Our target was a pentapeptide repeat protein from Methylococcus. The site lay in loops near its N-terminus, where hydrophobic side chains alternate with charged ones, and the binder was a nanobody.

Here is the target: MDVKKDLEKADLPGADLAYVDLSKGNLESANLPRADLRGADLRRADLSRANLSKADLSGAYLYGADLNGADLSGVKGADLENAITTRATTCPNKKPGPCRRDDWY

And here is the starting design: EVQLVESGGGLVQPGRSLTLSCAASGFTFSDYFSGWYRQAPGKQRELVAAIFKKAELYADSVKGRFTISRDNAKNSIYLQMNSLRPEDTALYYCAALGTSGVPDTYWGQGTQVTVSS

Computed backbone of the complex, before any changes:
Amino acid sequence: MDVKKDLEKADLPGADLAYVDLSKGNLESANLPRADLRGADLRRADLSRANLSKADLSGAYLYGADLNGADLSGVKGADLENAITTRATTCPNKKPGPCRRDDWY
Amino acid sequence: EVQLVESGGGLVQPGRSLTLSCAASGFTFSDYFSGWYRQAPGKQRELVAAIFKKAELYADSVKGRFTISRDNAKNSIYLQMNSLRPEDTALYYCAALGTSGVPDTYWGQGTQVTVSS
């Protein structure tokens, strides 16, 4: 278990996390509305059930990230092509997932 | 009354080390997402390292060279900066970001680190 990246249920609204390495991190159920995640490395992170509403994900790396149940409403700049989204995910356009390219805006 | 007091900055040659310290009063660091941010002239402020509960987070640019730590008895955080490079030159700020039930964010005034021949 990698305890150094364990932010499960962390309550960090508006957090300035640009360019931070959170790859393979546990952010399950983390509360990150309006967070600045520009350029952050989130590859293979567990973001299931996380609140990312209105966060800035421009340039963030999301390959293999688990967004099952995550709230992405109003998120800016996310590239969700290789992220895991499901019917439980709220997409940037506020529609339920899985999030297709038309739902990113 | 809340205070964050940074110390340990200075002018050093490339490849040298510095330790930054930040002591807090008026709140308990261990309740906060606590860390170090830096701002170089003409650049936006960026996170360098943070500690929260068991998690340590590092910017890609400092990974393997910088280490954050927290001493709860002294209500302090530290940044050990090894193998310093000219691009590490910046004003370094201690910060504490509020969590659930404690929404306030606190910033220090900054301590200058200059890495130059």

At the outset, the binder's F33, F52 and L57 rested against target leucines, while its S100 hydrogen-bonded to target D11. Nothing here was measured: the structures were computed, and each binding change reflects how a model judged that variant's interface.

## Variant 1

We begin in CDR2, with A55→D + Y58→M. A55 lay against target L7, and Y58 made a backbone hydrogen bond with target D21. The pair rendered the binder less potent in predicted binding. No reliable pose emerged, though a charge beside leucine may have been unwelcome.

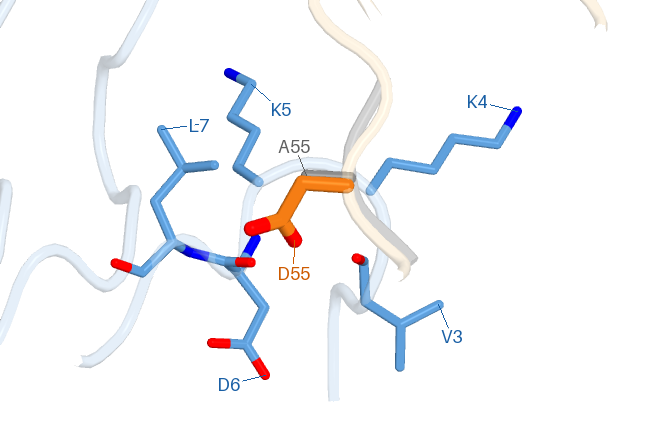
A55→D is laid onto the earlier pose near target V3 to L7, with the old side chain gray, the new orange and target residues blue. Each close-up shows one of several predicted models, with close polar atoms joined by dashes; the text counts only contacts that most of the models share.

## Variant 2

Over in CDR3 came G98→P + S100→R. G98 had no steady contact, while S100 bonded to target D11. The predicted effect on binding was neutral, so the start remained the running best. The pose was too uncertain to say why.

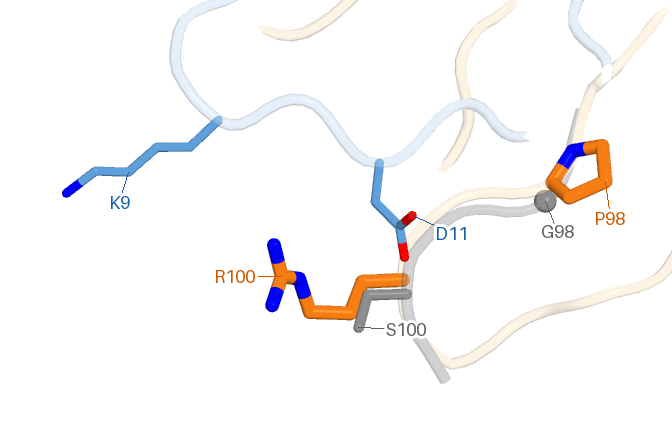
G98→P + S100→R is shown with target K9 and D11.

## Variant 3

Next was F52→Y + E56→D. F52 sat against target L7 and A10, and E56 paired backbones with target K4. Predicted binding strength seemed higher than for the running best, and both mutations were kept.

Those contacts persisted. The binder's F33 gained target L7 as A55 lost it, L57 reached target K5, and R45 formed a salt bridge with target D16. The interface may have settled more snugly, but neither mutation can take sole credit.

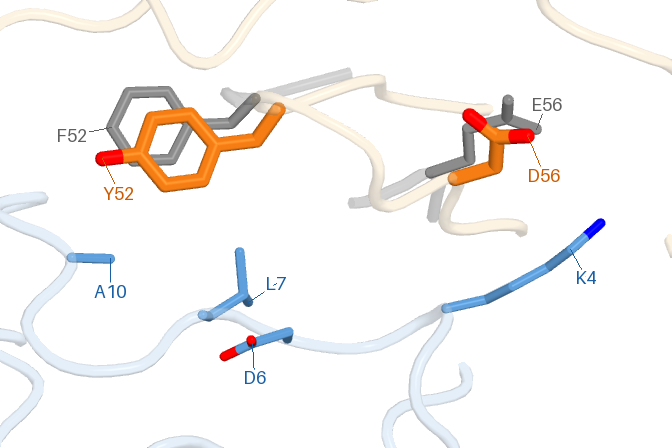
F52→Y + E56→D is shown with target K4, D6, L7 and A10.

## Variant 4

Y52→M + L97→V changed the ring on target L7 and A10, and the CDR3 leucine on target A15. This rendered the binder far less potent in modelled binding. Without a dependable pose, we can only suspect that a flexible methionine and a shorter valine covered these nonpolar spots poorly.

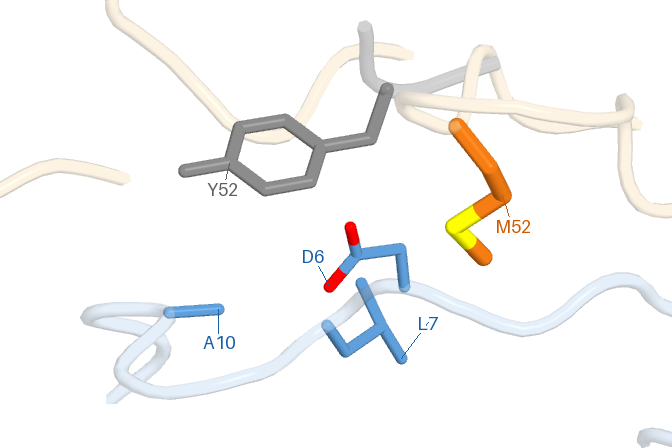
Y52→M is shown with target D6, L7 and A10.

## Variant 5

Now consider A55→V + L57→Y. A55 by then touched target K5 and D6, and L57 nestled among target K5, L7 and L22. The computed effect on binding was strongly detrimental. The pose was unresolved, but the larger side chains may have crowded this patch.

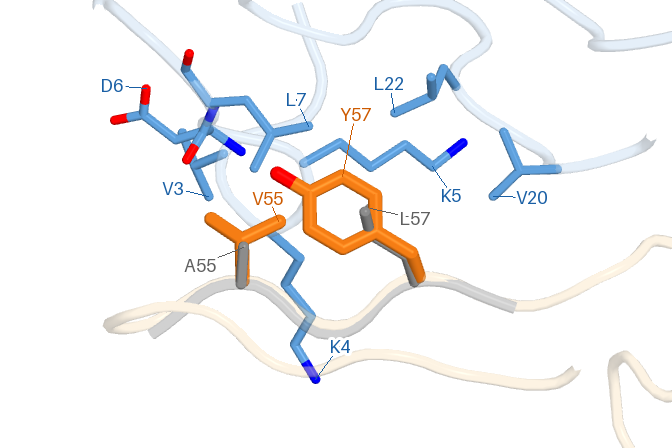
A55→V + L57→Y is laid onto the earlier pose near target K5, D6, L7 and L22.

## Variant 6

L57→N + G98→E replaced that same leucine, along with a glycine that grazed target D11, L12 and P13. Predicted binding strength seemed far lower than for the running best. No trustworthy pose resulted. Plausibly, asparagine suited the target's leucines badly, or glutamate repelled target D11.

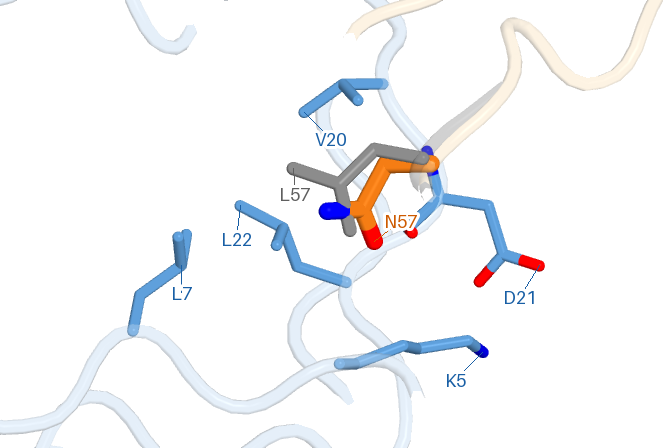
L57→N is laid onto the earlier pose near target K5, L7, V20 and L22.

## Variant 7

In A59→F + L97→I, the CDR2 alanine had brushed target Y19, and the leucine had rested on target A15. The mutations rendered the binder less potent in predicted binding. The new contacts were uncertain; the ring's bulk or isoleucine's different branching could have spoiled the fit.

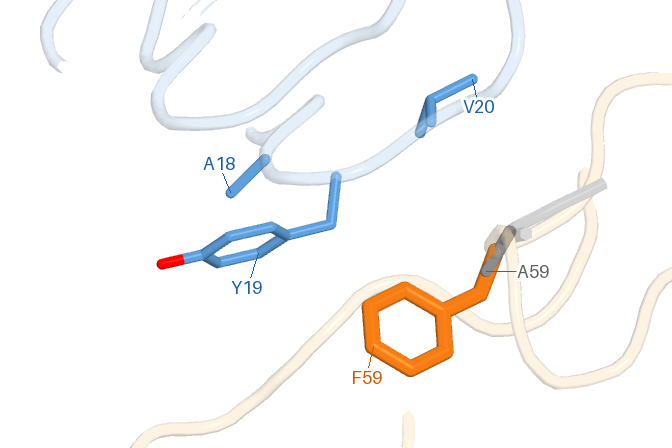
A59→F is shown with target A18, Y19 and V20.

## Variant 8

Then came Y58→K + G98→Y. Y58 held the backbone of target D21, while G98 skimmed target D11 to P13. The modelled effect on binding was detrimental.

K58 lost the backbone bond, and Y98 found no steady partner. The binder's T99 and P103 gained target P13, and Y52 bonded to target D11, but this apparently could not offset losses that included F33 on target L7 and the salt bridge to target D16.

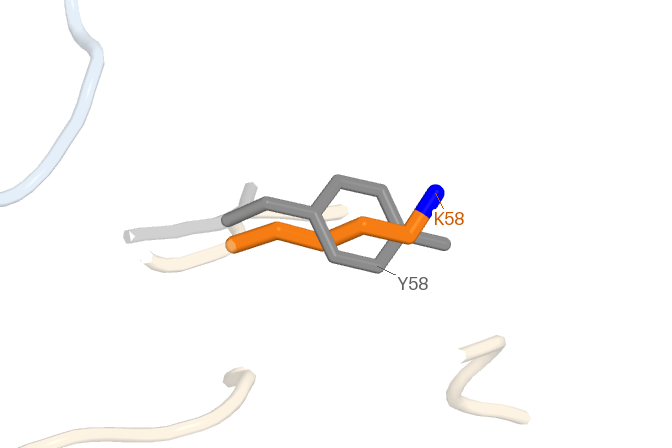
Y58→K is shown with no target residue near enough to draw.

## Variant 9

Y52→G + K54→Y altered two CDR2 residues, the ring on target L7 and A10 and a lysine just reaching target K4. Computed binding strength seemed far lower than for the running best. There was no firm pose, but glycine would leave nothing to fill the ring's place.

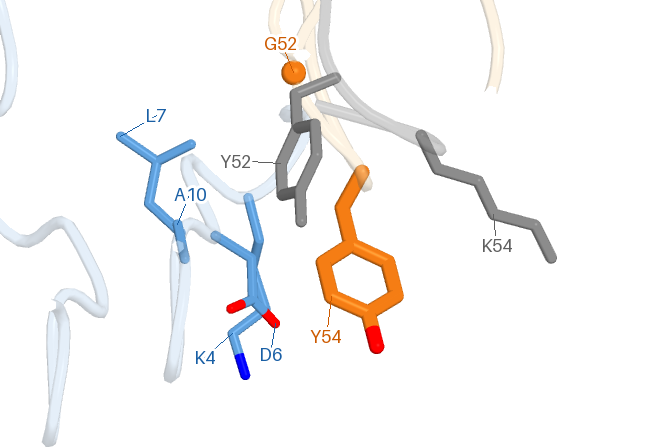
Y52→G + K54→Y is shown with target K4, D6, L7 and A10.

## Variant 10

K54→Y + D56→E centred on target K4, which K54 brushed and D56 held through the backbone. The pair rendered the binder more potent in predicted binding and was carried forward.

Y54 still made only light contact, while E56 kept the backbone bond and added a salt bridge to target K4. Glutamate's longer reach and the removal of a nearby positive charge may both have helped. This also points to Y52→G as the likelier problem in the previous variant.

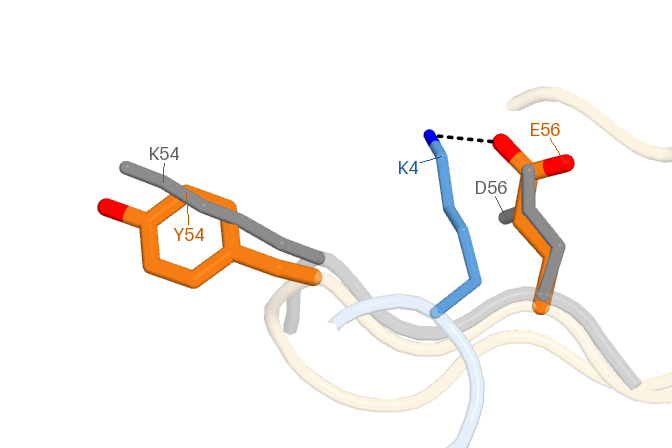
K54→Y + D56→E is shown with target K4.

## Variant 11

Back in CDR3, G98→Y + T99→I changed two residues lightly touching target D11 and P13. The predicted effect on binding was severely detrimental. Neither replacement made steady contact, and the binder lost packing against target L7, K5 and D21. Extra bulk here perhaps nudged it out of position.

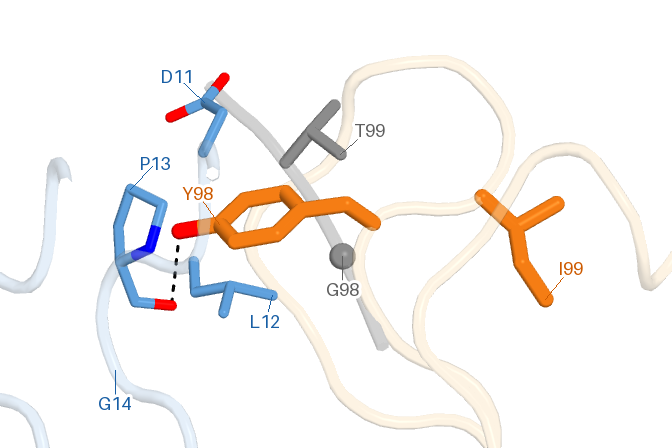
G98→Y + T99→I is shown with target D11 to G14.

## Variant 12

Next came D31→S + S100→G. D31, in CDR1, had no steady partner, whereas S100 hydrogen-bonded to target D11 and N31. Modelled binding strength seemed far lower than for the running best. G100 retained only the backbone bond to target D11, and F33 left target L7, suggesting that the serine hydroxyl helped anchor the loop.

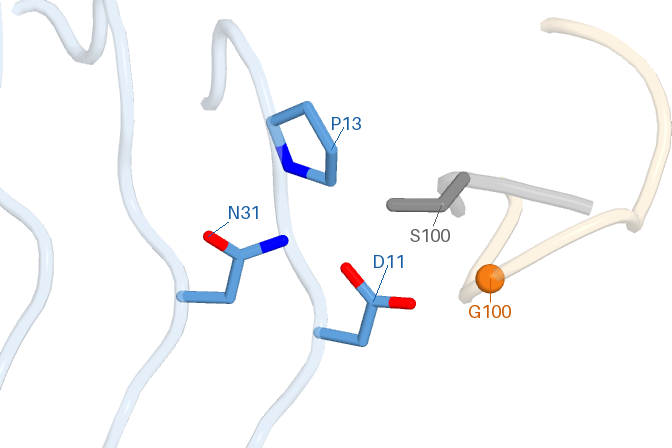
S100→G is shown with target D11, P13 and N31.

## Variant 13

G98→A + G101→S replaced two CDR3 glycines, both grazing target D11, with G98 also near target L12 and P13. This rendered the binder more potent in computed binding, giving a new running best. The contacts were unchanged and don't explain it. Glycine is very flexible, so replacing it may have steadied the loop.

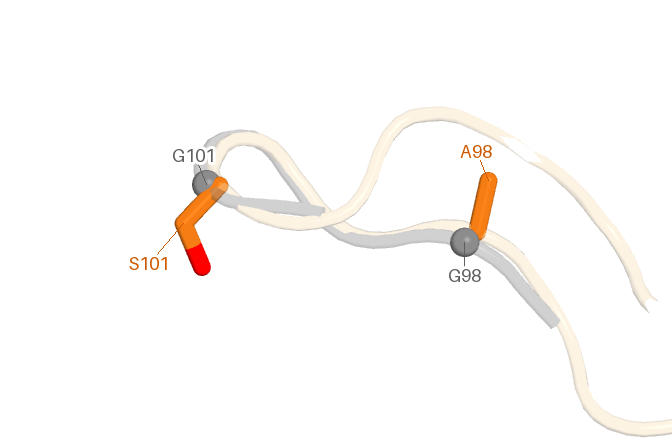
G98→A + G101→S is shown with no target residue near enough to draw.

## Variant 14

With S100→G + V102→G, the serine bonded to target D11 and N31 changed alongside a valine with no steady contact. The predicted effect on binding was strongly detrimental. Again the side-chain hydrogen bonds vanished, and F33 lost target L7. Seeing this with a different companion mutation strengthened the case for the hydroxyl.

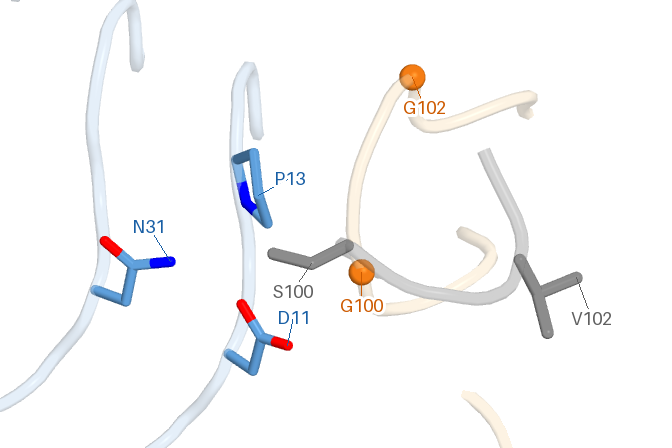
S100→G + V102→G is shown with target D11, P13 and N31.

## Variant 15

Now take Y58→R + A59→F. Y58 paired backbones with target D21, and A59 skimmed target Y19 and V20. Predicted binding strength seemed far lower than for the running best.

R58 kept its bond, and F59 pressed against target L17 and V20. However, the binder's framework residues Y37, Q44 and L47 lost interactions with target D16, R38 and V20, respectively. The ring may have wedged the framework away.

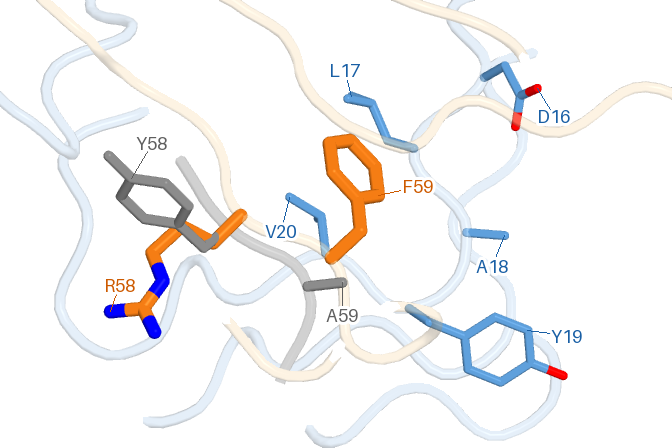
Y58→R + A59→F is shown with target D16 to V20.

## Variant 16

Y54→E + A59→V changed two lightly engaged residues, one beside target K4 and the other beside target Y19 and V20. The pair rendered the binder more potent in modelled binding, and both were kept.

E54 settled against target V3, V59 against target Y19, and L47 reached target L17, although the Q44 bond to target R38 and the A55 contact with target D6 disappeared. Valine plausibly filled a space too small for phenylalanine, and glutamate may have suited the target's nearby lysines.

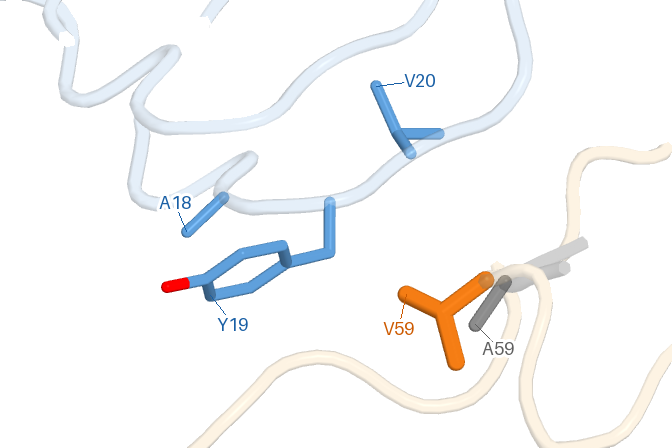
A59→V is shown with target A18, Y19 and V20.

## Variant 17

In E54→S + T99→V, the glutamate had rested on target V3, and the threonine had brushed target D11 and P13. The computed effect on binding was severely detrimental.

Both replacements made only glancing contacts. S100 lost its backbone bond to target D11, and F33 and A55 came off target L7 and K5. Losing either the negative charge or threonine's hydroxyl could have been responsible.

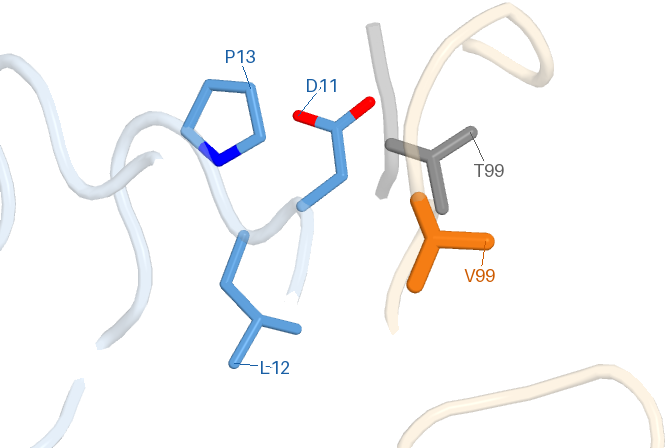
T99→V is shown with target D11, L12 and P13.

## What this target wants

The overall best was variant 16, predicted to bind far better than the start. It carried F52→Y + K54→E + A59→V + G98→A + G101→S, with position 56 back at glutamate.

Here is its sequence: EVQLVESGGGLVQPGRSLTLSCAASGFTFSDYFSGWYRQAPGKQRELVAAIYKEAELYVDSVKGRFTISRDNAKNSIYLQMNSLRPEDTALYYCAALATSSVPDTYWGQGTQVTVSS

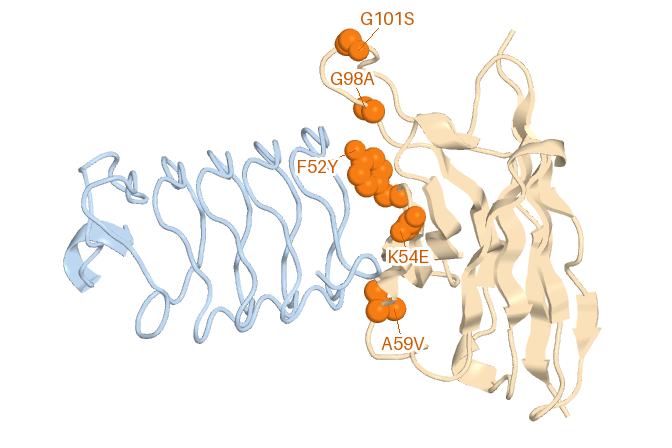
The final complex is shown with the target pale blue, the binder pale orange and side chains that differ from the start as orange spheres.

So what should you take away? The predictions favored a hydrophobic centre, with the binder's F33, L47, L57, L97 and an aromatic residue at 52 covering the target's leucines and their nonpolar neighbours. In CDR2, they favored glutamates at 54 and 56 near target V3 and K4, backbone bonds from 56 and 58, and a modest valine at 59 against target Y19. In CDR3, they favored S100 bonding to target D11 and N31, flanked by the compact A98, T99 and S101.

Because mutations came in pairs, individual roles remain inferences. Still, the predictions argued against large rings at binder positions 59 and 98, removing the ring at 52, replacing L57, Y58, L97 or T99, and trimming S100 to glycine.